# Nanobody variants against a Helicobacter marmotae copper resistance protein

Target, copper resistance protein from Helicobacter marmotae (possibly a single domain): MCMAFSLSYGFEKVITNKDDFEITLSSPKNFTSGHNSFEVSIKKDHALIKAEGLKVSFIMPEMPGMPKMTENAQLEAKDTKFLGQVSLPHGGTWQIRISFMYQGGEQRARSSIDF

Starting nanobody, numbered sequentially along the chain: QVQLVESGGGLVQPGGSLRLSCAASGSISGFIARGWYRQAPGKQRELVAHIFVTGSTRYADSVKGRFTISRDNAKNTVYLQMNSLKPEDTAVYYCNEFRFLHRGGGGSRRPSTGSWGQGTQVTVSS

Structure prediction before any mutation:
């Protein structure tokens, strides 16, 4: 007797910047405080591209009694995708800042994640 | 609701040590960090140290290397070990916490502090 198993899906966010780059952040698990692993892929004109100098930062804005916090992801290129890891000290709504180089031009995107 | 009580302050000579305690009672929901703050006469309250739910710590530059924040989860207590004390460390020390308060759906979730208590006085003097 065959048993079918559902895979648990976590998180996927698609961001389109002003130059129509489509950045997808995804993970099989929802984000939590502590360590998080995720994947980044970038499309231009419906085709996956390989970006250079990809940076992904998670920012918690300054609040009374708590300084602004910036957590930079560690990224490893794998073919046309990137594997990212970041440790976040707590949950809440984190701002996401993304930058990369493509064909000599700098590209930026902004988003957020709540967990 | 949570109540926080600071203790362990006192008078100490320069170079001495003190250990402050911050005991919590009541329910803690949405907890993200507990911290120590201080306020000297005529000055603004400033952050001294945080310990986050993950165990990560952050310190003000003025105390880094001299102060250590820690916690005992079984006693629901956070400590501030203060070594190599200087007259500039003289202040009332407060404990507070960041946690998420109830918010409506869809908005940004941002932490906020609880109410400030009376604090505990630390005096570093010859």
């Amino acid at each position: 007797m065959c048993m079918a198993f559902s895979l648990s899906y976590g998180f996927e966010k698609v961001i389109t910047n002003k130059d129509d780059f489509e950045i997808t952040l995804s993970s099989p698990k929802n984000f939590t405080s502590g360590h998080n692993s995720f994947e980044v892929s970038i499309k231009k004109d419906h085709a996956l591209i390989k970006a250079e100098g990809l940076k992904v930062s998670f920012i918690m804005p300054e609040m009374p009694g708590m300084p602004k916090m910036t957590e930079n992801a560690q990224l490893e290129a794998k073919d046309t995708k990137f594997l990212g890891q970041v440790s976040l000290p707590h949950g809440g709504t984190w701002q996401i800042r993304i930058s990369f180089m493509y064909q000599g031009g700098e590209q930026r995107a902004r988003s957020s994640i709540d967990f | 609701q949570v109540q926080l009580v600071e203790s362990g302050g006192g008078l100490v000579q320069p170079g001495g040590s003190l250990r402050l305690s911050c005991a919590a009672s009541g329910s803690i929901s949405g907890f993200i960090a507990r911290g120590w703050y201080r306020q000297a006469p005529g000055k603004q309250r400033e952050l001294v140290a945080h310990i986050f739910v993950t165990g990560s710590t952050r310190y003000a530059d003025s105390v880094k290397g001299r102060f250590t924040i820690s916690r005992d989860n079984a006693k629901n207590t956070v400590y501030l070990q203060m070594n190599s004390l200087k007259p500039e460390d003289t202040a009332v020390y407060y404990c507070n916490e960041f946690r998420f308060l109830h918010r409506g759906g869809g908005g940004s979730r941002r932490p906020s502090t609880g109410s400030w208590g009376q604090g505990t006085q630390v005096t570093v003097s010859s």

All structures and effects on binding reported here came from computation, and none was measured.

## 1. F100N/T113F

The CDR3 mutations F100N/T113F were predicted to impair binding relative to the starting design, which remained the reference. Binder F100 had rested against target G91 and G92, while binder T113 only grazed target P64. The variant could not be placed on the target with confidence. Losing a hydrophobic cover over the glycines or adding a bulky ring near the proline could each have been responsible.

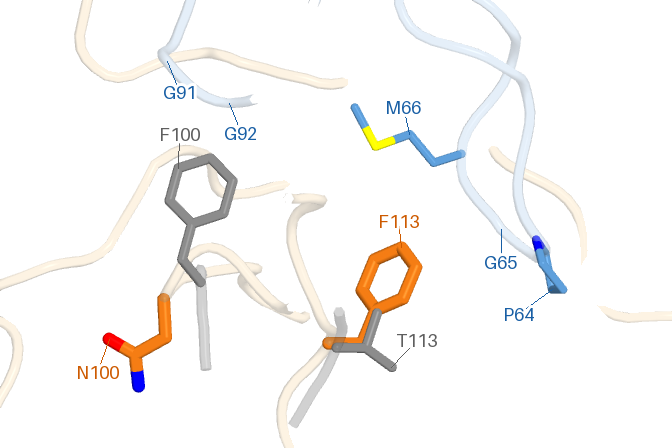
Close-up of T113F and F100N with target P64, G65, M66, G91 and G92, showing old side chains in gray, new ones in orange and target residues in blue. In every panel, a dashed line is a polar contact in that particular model; only those that persist from model to model count as bonds in the text.

## 2. F52N

With F52N in CDR2, computed binding went down, and the mutation was dropped. The binder's phenylalanine had lain against target M66, M69, P89 and H90, and no reliable pose emerged without it. A small, polar asparagine was probably a poor substitute for a ring that spanned this largely hydrophobic patch.

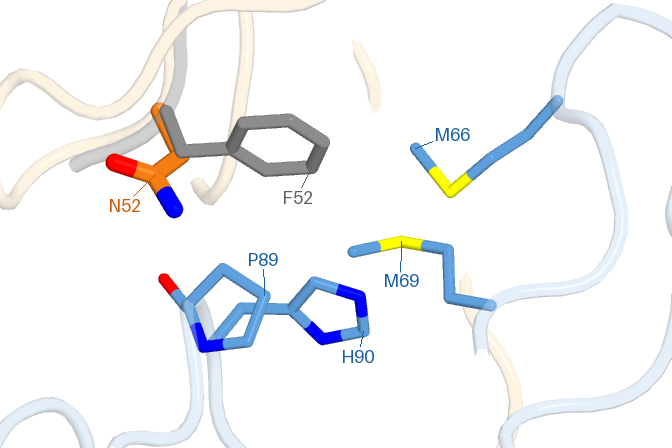
Close-up of F52N, with the variant laid onto the earlier design's pose, beside target M66, M69, P89 and H90.

## 3. V53L

V53L, also in CDR2, made the nanobody less likely to bind, by the model, and was not kept. The valine had made only marginal contact with target S33 and P89, yet the leucine variant had no dependable pose. Such light contacts did not explain the result, although a change of shape between the binder's contact residues F52 and T54 may have disturbed the loop.

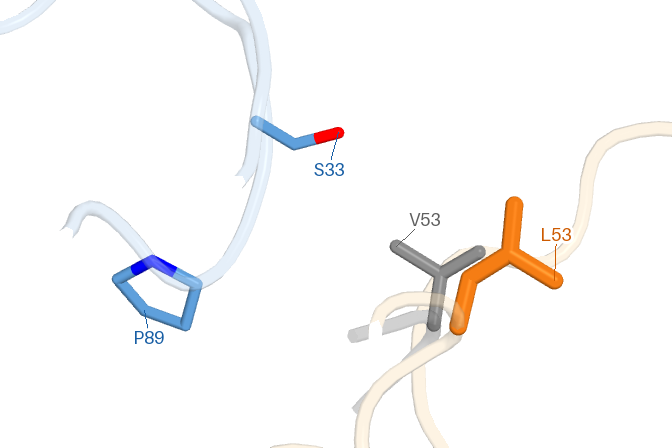
Close-up of V53L with target S33 and P89.

## 4. T113L

The CDR3 mutation T113L was predicted to improve binding, and the variant became the reference. Threonine had brushed target P64, and leucine reached lightly to target G65 as well. Elsewhere in the loop, binder P111 gained contact with target M63. The longer, nonpolar side chain may have helped CDR3 settle against this methionine- and proline-rich target loop, though its own contacts remained faint.

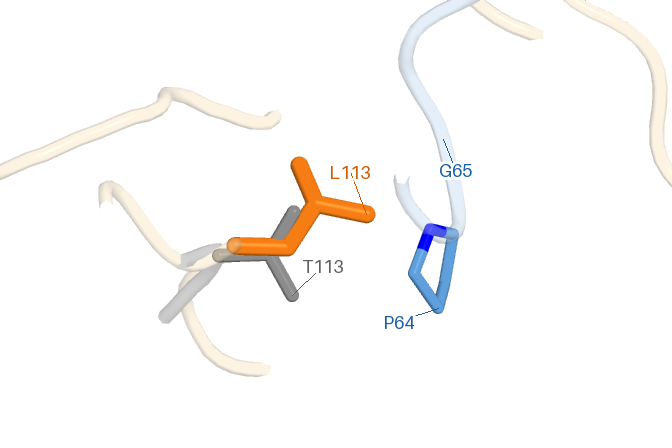
Close-up of T113L with target P64 and G65.

## 5. T54K

For T54K in CDR2, the predicted effect was negative, so threonine stayed. It had touched target S33 and P89 and formed a hydrogen bond to the P89 backbone. Lysine retained only the contact with S33. A short side chain with a hydroxyl apparently suited this spot, whereas lysine's charged tip probably sat too far out to replace the bond.

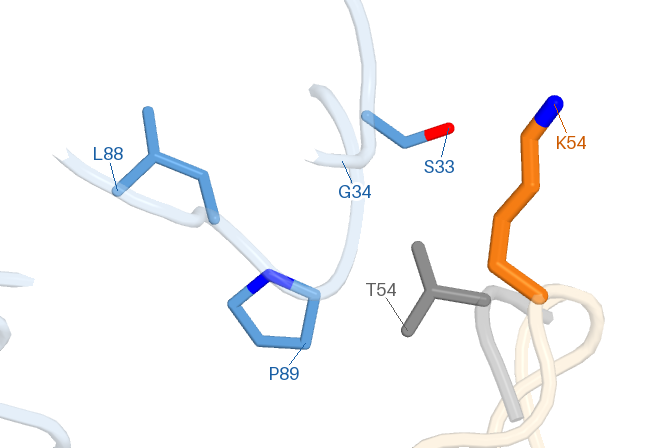
Close-up of T54K with target S33, G34, L88 and P89.

## 6. F52W

F52W sent computed binding sharply down and was discarded. In place of the phenylalanine's contacts with target M66, M69, P89 and H90, there was no trustworthy pose at all. Tryptophan is also aromatic and hydrophobic, so that chemistry alone was not enough. Together with F52N, this suggested a site sensitive to size and shape, with too little room for the larger ring system.

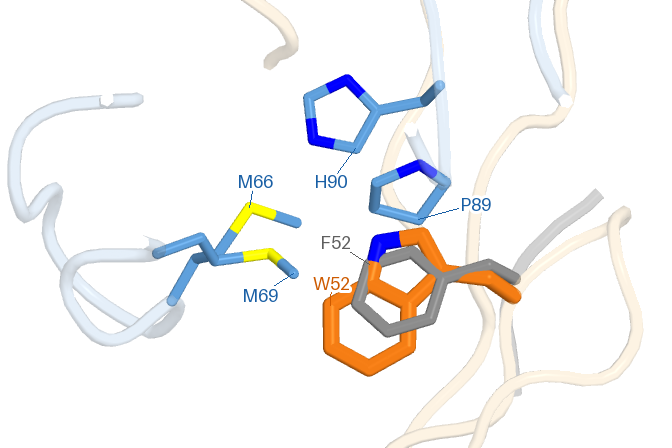
Close-up of F52W with target M66, M69, P89 and H90.

## 7. F52S/F98L

The pair F52S/F98L, in CDR2 and CDR3, was predicted to impair binding severely, and the reference was unchanged. Binder F52 had covered target M66, M69, P89 and H90, and binder F98 had met target G65 and M66. With both rings gone from around M66, the model found no convincing placement. Earlier substitutions made F52S a plausible cause, but the effect of F98L could not be separated from it.

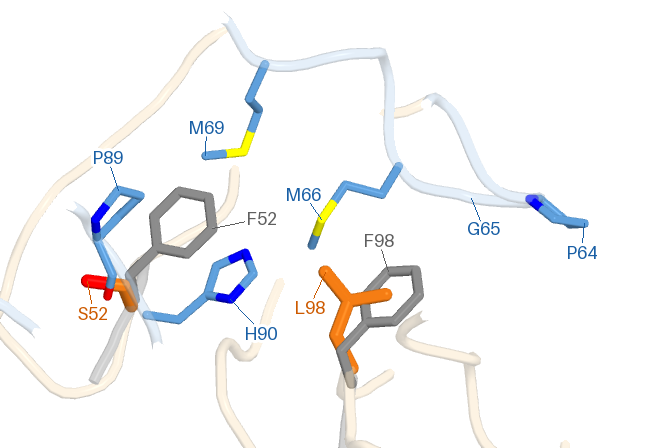
Close-up of F52S and F98L, with the variant laid onto the earlier design's pose, beside target P64, G65, M66, M69, P89 and H90.

## 8. F100L

Computed binding went up with F100L in CDR3, which was carried forward alongside T113L. Leucine lay against target G91 and G92, just as phenylalanine had. Nearby, binder R103 gained a salt bridge to target D114, and binder P111 met target M66. Glycines leave the backbone exposed, and a smaller hydrophobic side chain may have covered it adequately while letting the rest of CDR3 fit better.

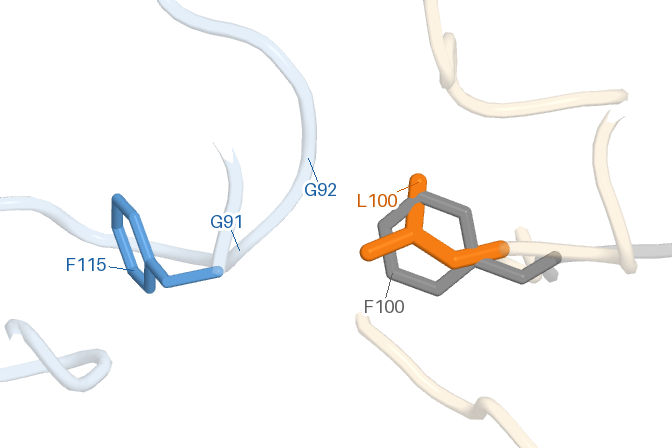
Close-up of F100L with target G91, G92 and F115.

## 9. F98I

By the model, the CDR3 variant F98I was more likely to bind, and it became the reference. Isoleucine kept the contact with target M66 but gave up target G65, while binder L113 now sat firmly against both. There were losses too: binder H50's hydrogen bond to the target G65 backbone, binder R103's salt bridge to target D114 and binder P111's contact with target M63. The compact, branched isoleucine may have made room for L113, with closer nonpolar packing outweighing those losses.

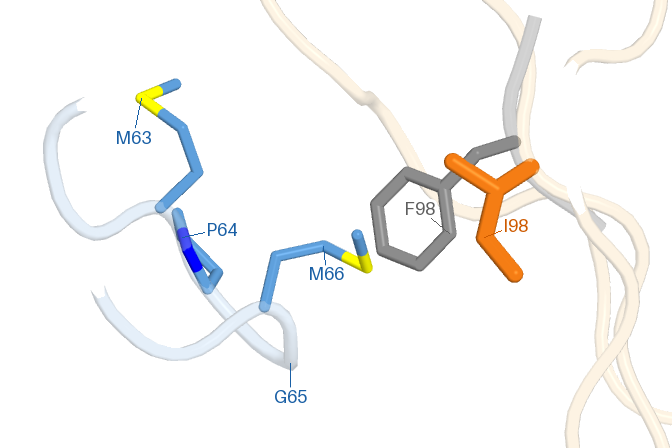
Close-up of F98I with target M63, P64, G65 and M66.

## 10. R109P

R109P in CDR3 had a strongly negative predicted effect and was rejected. The arginine had touched target G92, formed a salt bridge with target D114 and hydrogen-bonded to the backbone of target F115. Its own backbone had also hydrogen-bonded to target T93, including a main-chain pairing. The proline variant yielded no credible pose. Proline lacks both the charge and the backbone NH, and it restricts the chain's shape, so it probably undid this anchor in several ways at once.

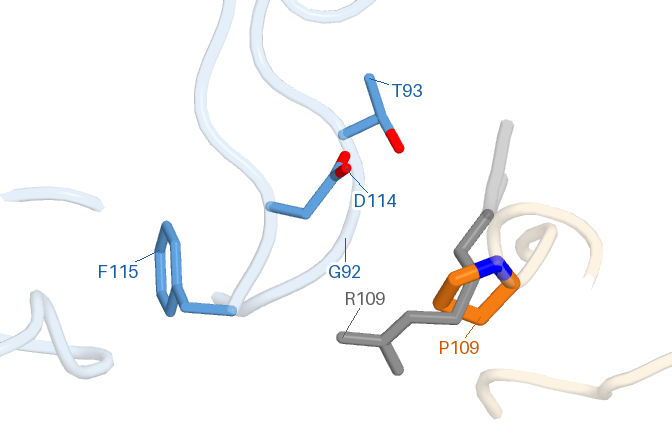
Close-up of R109P with target G92, T93, D114 and F115.

## 11. R58L/I98M

With R58L/I98M, in CDR2 and CDR3, computed binding fell steeply, and neither mutation was kept. Binder R58 had touched target M69 and formed a salt bridge with target E71, whereas leucine met target P67 instead. Binder M98 still touched target M66, and binder F52 regained contact with that residue, but binder L113 lost its hold on target G65 and M66. The drop could have reflected the change at position 58, looser CDR3 packing around a flexible methionine, or both.

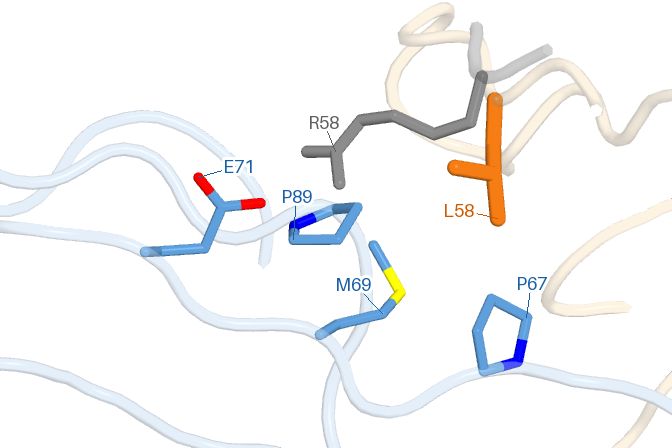
Close-up of R58L with target P67, M69, E71 and P89.

## 12. S56Y/R110V

S56Y/R110V, in CDR2 and CDR3, was predicted to improve binding, and both mutations entered the reference. Binder S56 had only skimmed target P89, while tyrosine sat against it, as aromatic rings often do with proline. Binder V110 kept the arginine's contact with target M63 but lost the one with target P61 and a hydrogen bond to the target T93 backbone.

Binder F52 also recovered contact with target M66, and binder R58 now lay against target P67 and hydrogen-bonded to its backbone. Both new side chains plausibly suited their nonpolar neighbors, but neither could be credited alone.

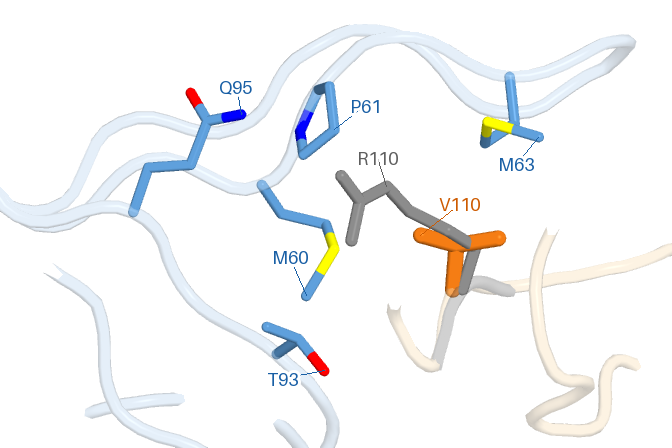
Close-up of R110V with target M60, P61, M63, T93 and Q95.

## 13. R58S

R58S in CDR2 left computed binding essentially unchanged, and the reference kept its arginine. That residue had touched target P67 and M69 and hydrogen-bonded to the P67 backbone, while serine made no lasting contact with the target. These interactions therefore seemed to add little in this background, perhaps because they barely repaid the cost of immobilizing a long, charged side chain.

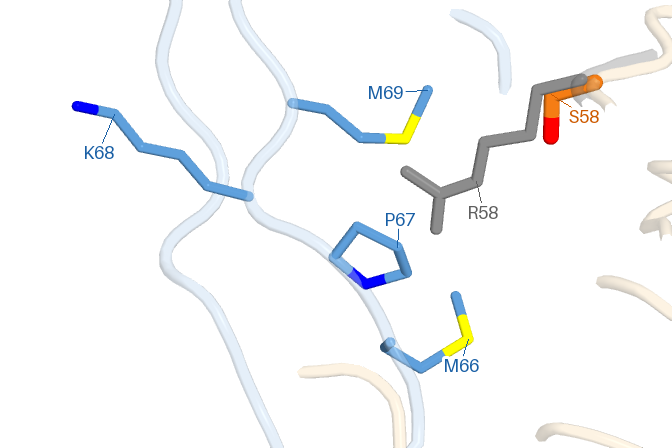
Close-up of R58S with target M66, P67, K68 and M69.

## 14. L100F

The predicted effect of L100F, which restored the original CDR3 residue, was negative, so leucine was retained. Both side chains rested against target G91 and G92, and the contacts did not account for the difference. The result nevertheless agreed with variant 8: in two backgrounds, the model preferred leucine to the larger ring.

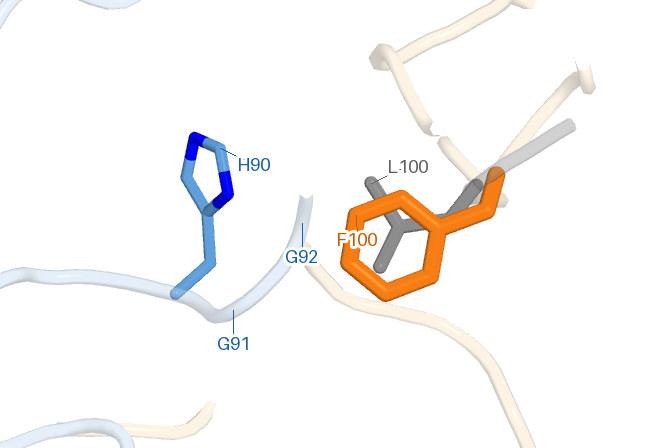
Close-up of L100F with target H90, G91 and G92.

## 15. R58K/V110A

The variant R58K/V110A, altered in CDR2 and CDR3, was less likely to bind, by the model, and did not replace the reference. Binder K58 lost the arginine's hydrogen bond and contact with target P67 and only brushed target M69 and E71. Binder A110 still touched target M63. New contacts of binder Y56 with target S87 and binder R103 with target M63 did not compensate. Since serine had been tolerated at position 58, alanine's smaller surface against M63 was a reasonable suspect, though neither mutation was tested alone.

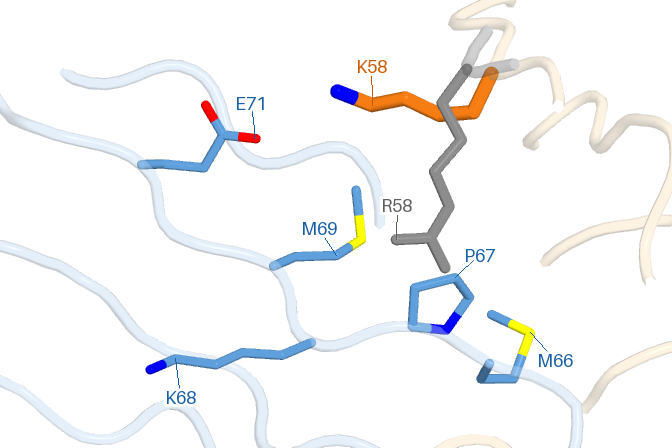
Close-up of R58K with target M66, P67, K68, M69 and E71.

## The resulting design

The best design was variant 12, carrying S56Y/F98I/F100L/R110V/T113L. It was predicted to bind far better than the starting nanobody, and its interface was modelled with confidence.

Final sequence: QVQLVESGGGLVQPGGSLRLSCAASGSISGFIARGWYRQAPGKQRELVAHIFVTGYTRYADSVKGRFTISRDNAKNTVYLQMNSLKPEDTAVYYCNEIRLLHRGGGGSRVPSLGSWGQGTQVTVSS

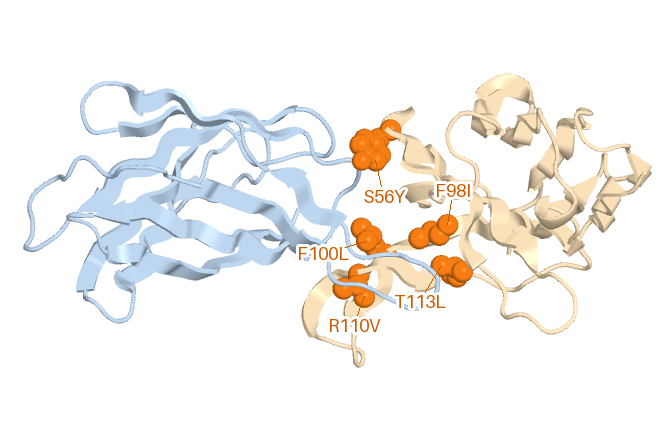
The whole final complex, with the target in pale blue, the binder in pale orange and side chains that differ from the start as orange spheres.

## What this target wants from a binder

The predictions favored well-fitted nonpolar side chains around the target's M63–P67 loop. Binder I98, P111 and L113 converged on target M66, joined by binder H50 and F52, while binder V110 covered target M63. From the framework, binder Y37 hydrogen-bonded to the target G65 backbone and binder L47 met target P67, although neither position was varied.

At the target's P89–G92 loop, the model favored phenylalanine at binder position 52, a short hydrogen-bonding threonine at 54 and leucine at 100. Tyrosine at 56 also fitted there, but its benefit was seen only together with V110. The main polar anchor appeared to be binder R109, which paired its backbone with target T93 and its charge with target D114. Binder R58, despite its contacts, could give way to serine with little predicted change.

The predictions argued against asparagine or tryptophan at binder position 52, leucine at 53, lysine at 54 and proline at 109. Extra bulk was no general advantage, since isoleucine at 98 and leucine at 100 both outperformed phenylalanine in the model.